Scientist: The target is a YHS domain-containing protein from Hyphomicrobiales, possibly just one domain: MRTPRLFGPLLGIACAGLLAGAAQATPGLTERVVSDPASGIALYGYDPVAYFTDGRPVQGRRDIEVEWGGAAWRFESEANRAAFLSKPEAYAPRYGGYDPRAVARGVAAAGHPLLFRISGDRLYLFRSPEDRDAAANLREADAAWPKLRRQLIEN

The starting design is an 81-residue minibinder: GISLHELFRAVHRAFRQVSDDPDPEIRRQVREAREGFDRLFEALLKSDLSLEESFARIREFLRENAGDIPGFDVEALVRLI

Here is the predicted structure of the unmutated complex.
């Protein structure tokens, strides 16, 4: 009798819309982003630009939105939406918002929008405070991400 | 060379470093400068200005609106341009 422990460290996610890290594949996309599977909202509605402007997680507004990477992105302001539209890859989290330590191991575990770090002028989301504080395995995550991203998109 | 988006993030990084000043008047100045910068950046993204012209506008803005903020090194940011 074996019980697979696939339970990721999605524990402690305060947002009611956050779900386990397994992403659903969407045919034809070249990007994959952590999103609320019920609504398709990227990062559970947190503004990806505000991490850089405000230095903290900020909920985006329902009426300020853009579709990118198969998900809907919300913004605190039209200025943030314009910045994102101009260059989404500059503000979207690395590894689609999946936890770098898990990505380094080939696993898509959703990062939590409240557990973030800006490093090398890029946004990272983590599944736990311990993983955020360590911020380890970025080089290994860089190496593993292209294959994992393809698997997530194709399925 | 630095892109507009790299400069945008660098400017905001500098604002964050001074945003918790104990003086509420300085905190207000930082907030106002940051909001003004965001409006400028949006306008530049929607404009037909060249990159060099956009950098000139950002340089002028920072010198006019953030030069007096303690700990905000405008000239370090301008050197990125």
């Amino acid at each position: 009798m074996r019980t697979p422990r696939l339970f990721g460290p999605l524990l402690g996610i305060a947002c009611a819309g956050l779900l386990a890290g397994a992403a659903q594949a969407t045919p034809g996309l070249t990007e994959r982003v952590v999103s609320d599977p019920a609504s398709g909202i990227a990062l559970y509605g947190y503004d990806p630009v505000a991490y850089f402007t405000d230095g903290r997680p900020v909920q985006g507004r329902r009426d300020i939105e853009v579709e990118w990477g198969g998900a809907a992105w919300r913004f605190e302001s039209e200025a943030n939406r314009a910045a994102f539209l101009s260059k989404p890859e500059a503000y979207a989290p690395r590894y689609g918002g999946y936890d770098p330590r898990a990505v380094a191991r080939g696993v898509a575990a959703a990062g939590h929008p409240l557990l973030f770090r800006i490093s090398g002028d890029r946004l990272y989301l983590f599944r736990s405070p311990e993983d955020r504080d360590a911020a380890a395995n970025l080089r290994e995550a860089d190496a593993a991400w292209p294959k994992l991203r393809r698997q997530l998109i194709e399925n | 060379g630095i892109s507009l988006h790299e400069l945008f993030r660098a400017v905001h990084r500098a604002f964050r470093q001074v945003s918790d000043d104990p003086d509420p008047e300085i905190r207000r100045q930082v907030r106002e400068a940051r909001e003004g910068f965001d409006r400028l950046f949006e306008a530049l993204l929607k404009s037909d200005l060249s990159l060099e012209e956009s950098f000139a506008r950002i340089r002028e803005f920072l010198r006019e609106n953030a030069g007096d903020i303690p700990g905000f090194d405008v000239e370090a940011l301008v050197r990125l341009i």

Where do they meet?

Colleague: At a mostly helical target site, with aromatic Phe52 and Tyr91, small Ala79, Ala82 and Ala83, and acidic Asp54 and Asp121. The binder presents His5, Phe8, Arg9, His12, Arg13 and Arg16 from helix 1, and Arg34, Glu42 and Leu45 from helix 2. All structures and binding changes are computed by a model, not measured.

Scientist: What happens with serine in place of the binder's Arg16 and proline in place of Asp38?

Colleague: Predicted affinity decreases sharply, and no reliable pose emerges. Arg16 originally hydrogen-bonds to the target's Phe52 backbone. Serine may fall short, or proline may distort helix 2.

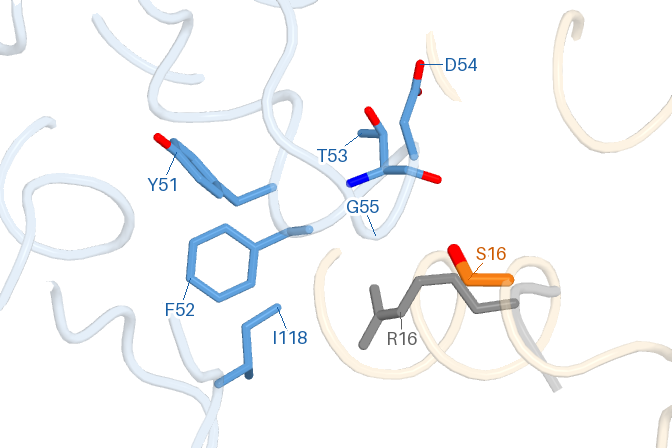
Ser16, overlaid on the parent's pose near target Phe52 and Gly55, with the old side chain gray, the new orange and target residues blue. Only one of the repeated predictions is pictured each time, with dashes for its possible hydrogen bonds; only those that persist from model to model count as bonds in the text.

Scientist: And glutamate in place of Arg16, with isoleucine in place of Phe41?

Colleague: Predicted binding is much weaker, with placement uncertain. Glutamate might repel target Asp54, but helix 2 also loses a ring that grazes target Ala83 and Tyr91.

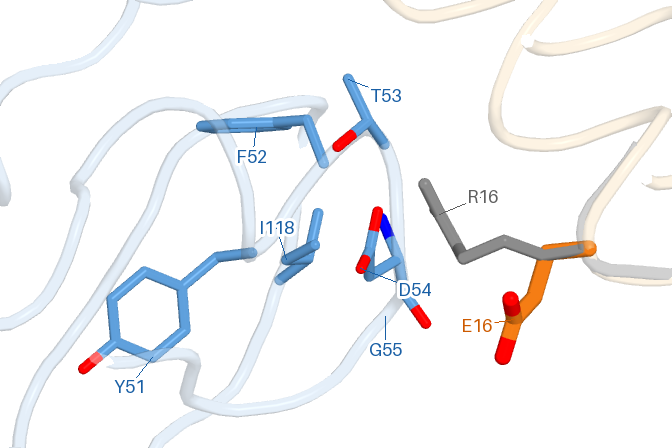
Glu16, overlaid on the parent's pose near target Phe52 and Asp54.

Scientist: Lysine in place of Arg9 and valine in place of His12?

Colleague: Predicted affinity decreases. Both positions keep their contacts, so the cost may lie elsewhere: binder Phe8 leaves target Val49 and Tyr91, and Arg13 loses its salt bridge to target Asp121.

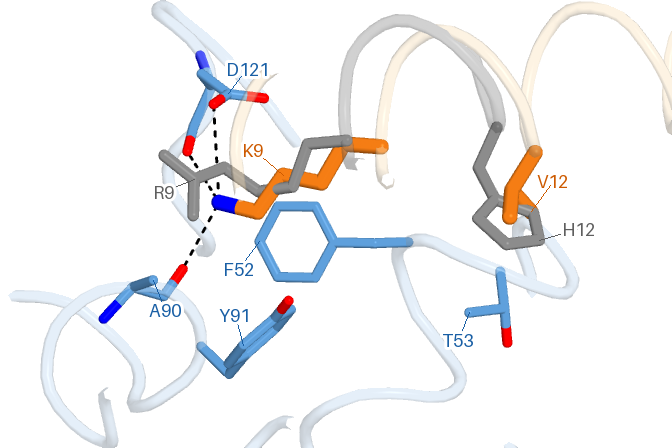
Lys9 and Val12 with target Thr53, Tyr91 and Asp121.

Scientist: What about methionine in place of His12 and serine in place of Arg13?

Colleague: This candidate has far weaker predicted binding. Methionine still rests against target Thr53, but serine gives up the salt bridge to target Asp121. Neither substitution's effect is isolated.

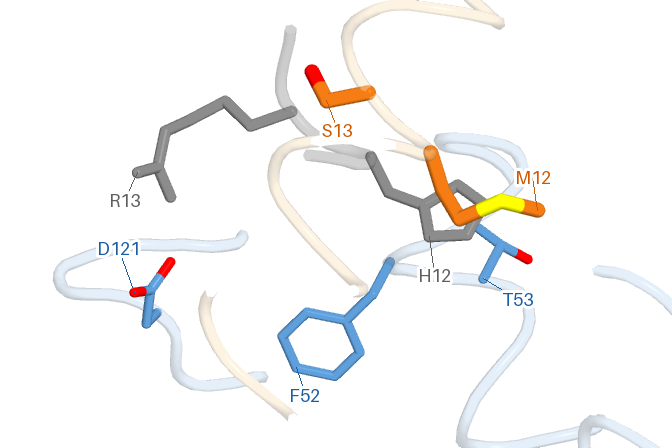
Met12 and Ser13 with target Thr53 and Asp121.

Scientist: Lysine in place of Phe8, plus leucine in place of Phe41?

Colleague: Predicted affinity decreases greatly, leaving no dependable pose. Phe8 normally nestles against target Val49, Thr53 and Tyr91, a largely nonpolar patch that probably disfavors charge, though Leu41 may contribute.

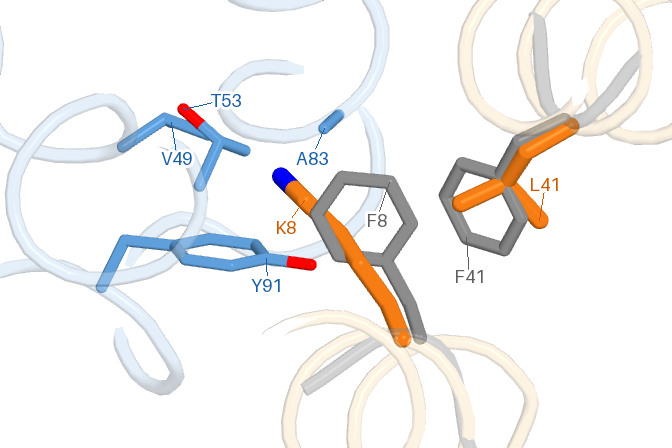
Lys8 and Leu41, overlaid on the parent's pose near target Val49, Ala83 and Tyr91.

Scientist: How does aspartate in place of Arg9 fare?

Colleague: Predicted binding is much weaker. Arginine lies against target Phe52 and Tyr91 and pairs with target Asp121. Aspartate reaches only Tyr91, and the binder shifts, plausibly because the two acids repel.

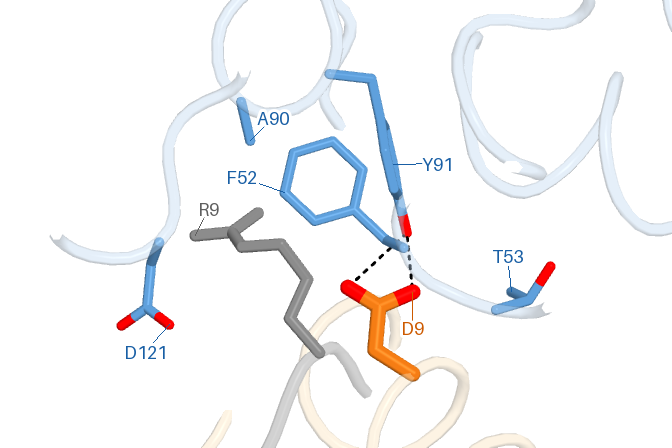
Asp9 with target Phe52, Tyr91 and Asp121.

Scientist: Arginine in place of Glu42 and tyrosine in place of Leu45?

Colleague: The pair decreases predicted affinity. Position 42 moves from target Ala79 to Glu78, and tyrosine adds target Leu85, but binder His5 loses its hydrogen bond to target Ser86 and its packing against Tyr91.

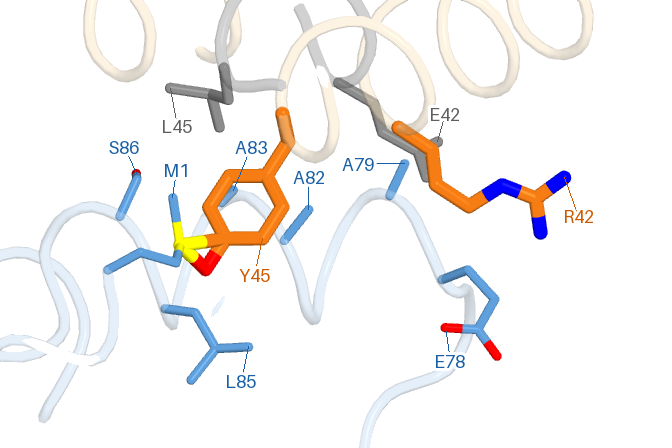
Arg42 and Tyr45 with target Glu78, Ala82 and Leu85.

Scientist: And tyrosine in place of Leu45 alone?

Colleague: Predicted affinity is essentially unchanged, so leucine stays. Tyrosine keeps target Ala82 and Ser86 and adds Leu85, perhaps offset by lost contacts at binder His5. This suggests Arg42 causes the previous decrease, at least alongside tyrosine.

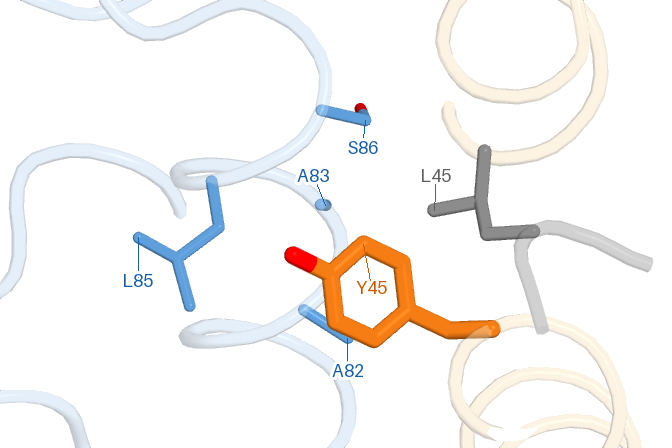
Tyr45 with target Ala82, Leu85 and Ser86.

Scientist: Tyrosine in place of His5, with phenylalanine in place of Arg9?

Colleague: Much weaker binding is predicted, without a trustworthy pose. His5 hydrogen-bonds to target Ser86 and Tyr91 in the parent, and Arg9 also touches Tyr91. Two bulky rings might crowd that spot.

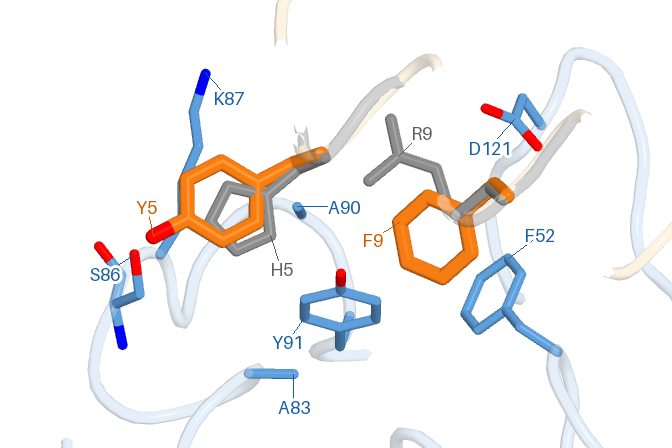
Tyr5 and Phe9, overlaid on the parent's pose near target Phe52, Ser86 and Tyr91.

Scientist: What does glutamate in place of Arg34 do?

Colleague: It decreases predicted affinity steeply. The salt bridge to target Asp54 disappears, glutamate finds no lasting partner, and the binder moves. That charge pair probably helps position the starting design.

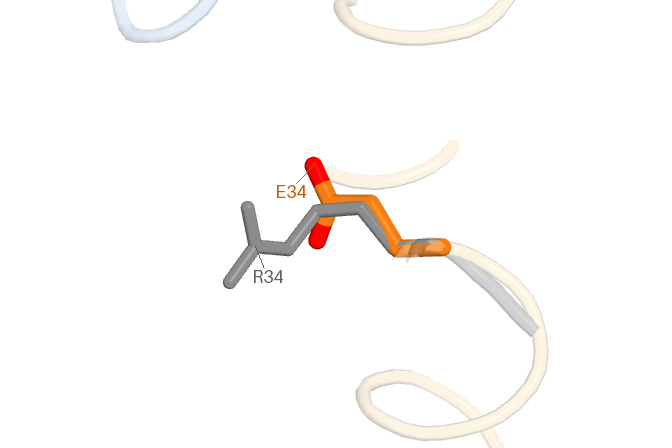
Glu34, with the old binder overlaid on the new pose.

Scientist: Lysine in place of Arg16?

Colleague: Predicted binding is weaker. Arginine touches target Gly55 and bonds to the Phe52 backbone, while lysine only brushes target Thr53 and Asp54. Positive charge alone seems insufficient.

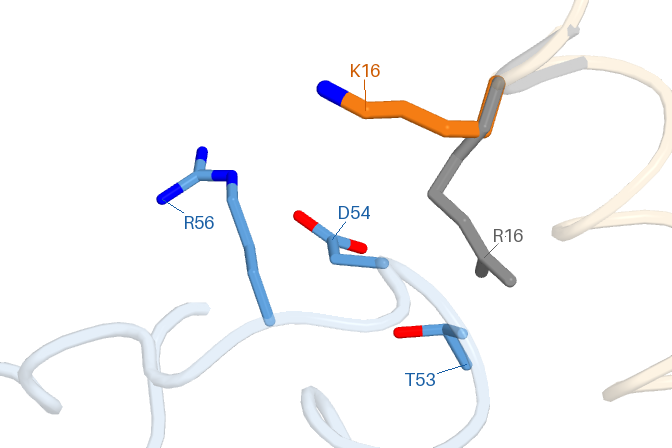
Lys16 near target Thr53 and Asp54, with the old binder overlaid on the new pose.

Scientist: Aspartate in place of Arg16 and threonine in place of Arg34?

Colleague: There is a large decrease in predicted affinity, and the pose is unresolved. Removing the salt-bridge partner of target Asp54 while adding an acid nearby is a likely cause.

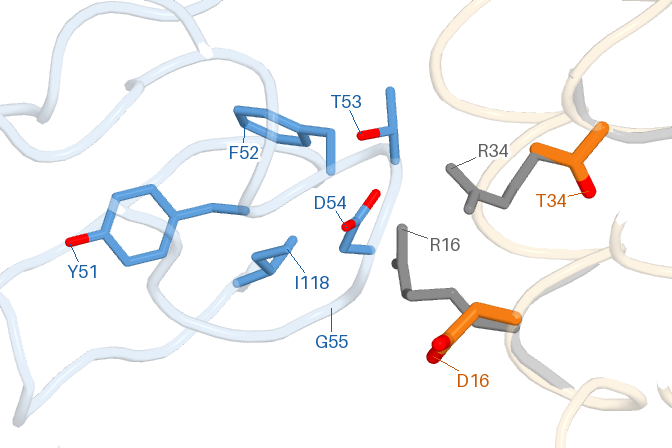
The Asp16 and Thr34 candidate, overlaid on the parent's pose near target Phe52 and Asp54.

Scientist: Isoleucine in place of Arg9?

Colleague: Predicted affinity increases, and this candidate becomes the parent. Isoleucine keeps only target Phe52, and both salt bridges to target Asp121 go. Binder Phe8 trades target Val49 and Tyr91 for Ala79 and Ala83. Compact nonpolar packing may outweigh charge pairs that must compete with water.

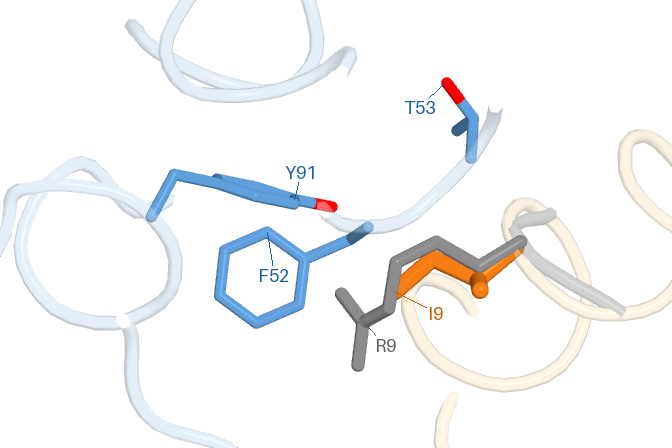
Ile9 near target Phe52 and Tyr91, with the old binder overlaid on the new pose.

Scientist: Threonine in place of Glu42 and phenylalanine in place of Val78?

Colleague: Predicted binding is stronger, and both carry forward. In the Ile9 parent, Glu42 sits close to target Glu78, whereas threonine just skims target Ala79 and Ala82, plausibly easing repulsion. Binder position 78, on helix 4, has no stable target contact either way, but an indirect contribution remains possible.

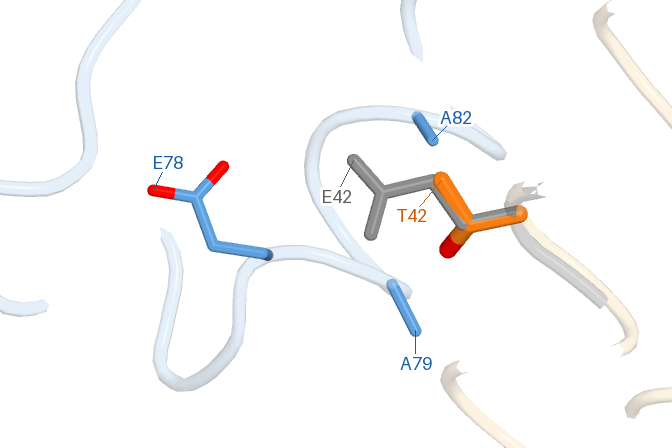
Thr42 with target Glu78, Ala79 and Ala82.

Scientist: Aspartate in place of Glu35?

Colleague: Predicted affinity holds about level, and the parent stays. Neither acid at this helix 2 position engages the target consistently.

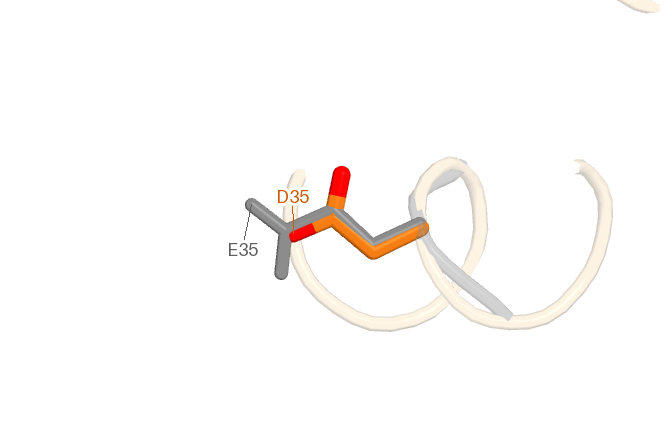
Asp35, with the old binder overlaid on the new pose.

Scientist: Glycine in place of Arg13 and tyrosine in place of Arg16?

Colleague: Predicted affinity decreases. In this parent, the arginines hydrogen-bond to the target backbone at Phe52 and Asp54, respectively. Both bonds vanish and the binder repositions. Glycine may also loosen helix 1.

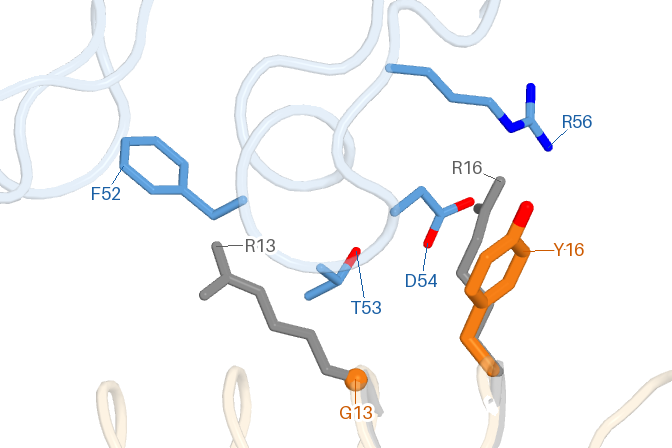
Gly13 and Tyr16 with target Phe52, Thr53 and Asp54.

Scientist: Proline in place of Phe41 and valine in place of Leu45?

Colleague: Predicted binding is far weaker, with no convincing placement. The parent's residues cover target Ala82, Ala83 and Ser86. Proline could kink helix 2, and valine has less reach.

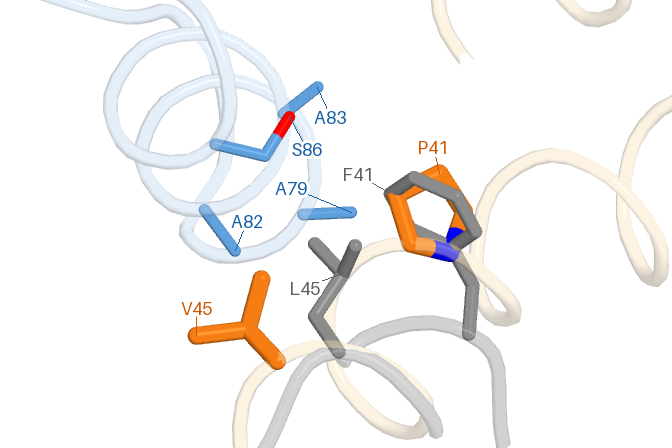
Pro41 and Val45 with target Ala82, Ala83 and Ser86.

Scientist: Arginine in place of Ile9 and methionine in place of Phe41?

Colleague: Weaker binding is predicted, so neither is kept. Arginine meets target Phe52 and Tyr91 without regaining its salt bridge, and methionine loses target Ala83. Binder Lys46 now pairs with target Glu78, but binder Arg13 and Arg16 lose their bonds to the target backbone, which may matter more.

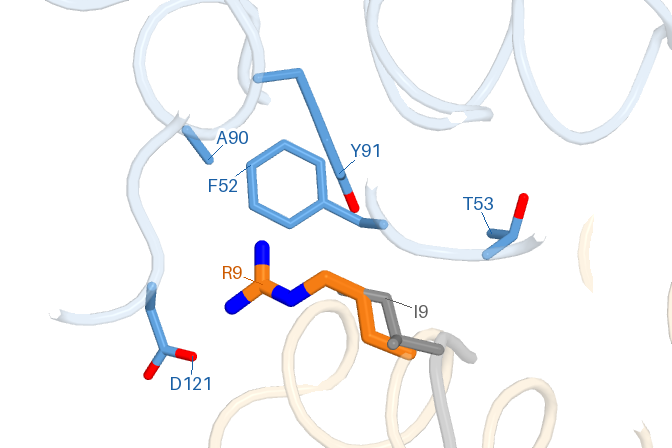
Arg9 with target Phe52, Tyr91 and Asp121.

Scientist: Which design comes out best overall?

Colleague: The one carrying Ile9, Thr42 and Phe78, with a confidently modelled interface and far stronger predicted binding than the start: GISLHELFIAVHRAFRQVSDDPDPEIRRQVREAREGFDRLFTALLKSDLSLEESFARIREFLRENAGDIPGFDVEALFRLI

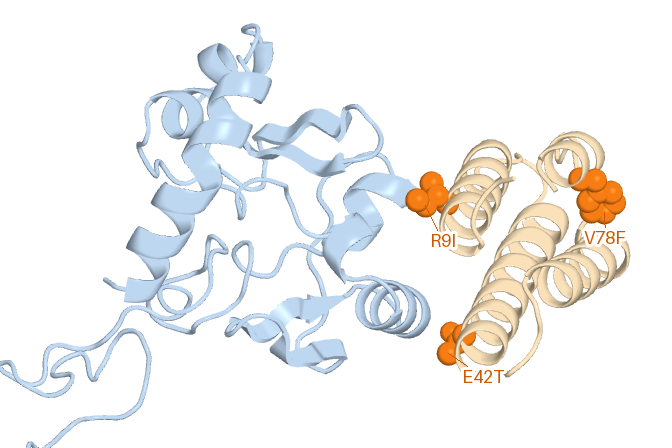
The final complex, with the target pale blue, the binder pale orange and the substituted side chains as orange spheres.

Scientist: So what does this target want from a binder?

Colleague: The predictions favor nonpolar packing flanked by hydrogen bonds. On helix 1, that means isoleucine at 9 against target Phe52, phenylalanine at 8 over target Thr53, Ala79 and Ala83, and histidine at 12 on target Thr53. Histidine at 5 bonds to target Ser86 and Tyr91, while arginines at 13 and 16 reach the target backbone. On helix 2, they favor phenylalanine at 41 and leucine or tyrosine at 45 over the target's alanines, with a small neutral residue at 42. The preferences at 5, 8, 12, 13, 41 and 42 are less certain because they rest on paired substitutions.

The predictions argue against acids at 9 and 34, and probably at 16, where even lysine falls short of arginine. They also disfavor candidates with proline in helix 2 or lysine at 8. Keeping every salt bridge is unnecessary, since predicted affinity increases with Ile9 even as those to target Asp121 disappear.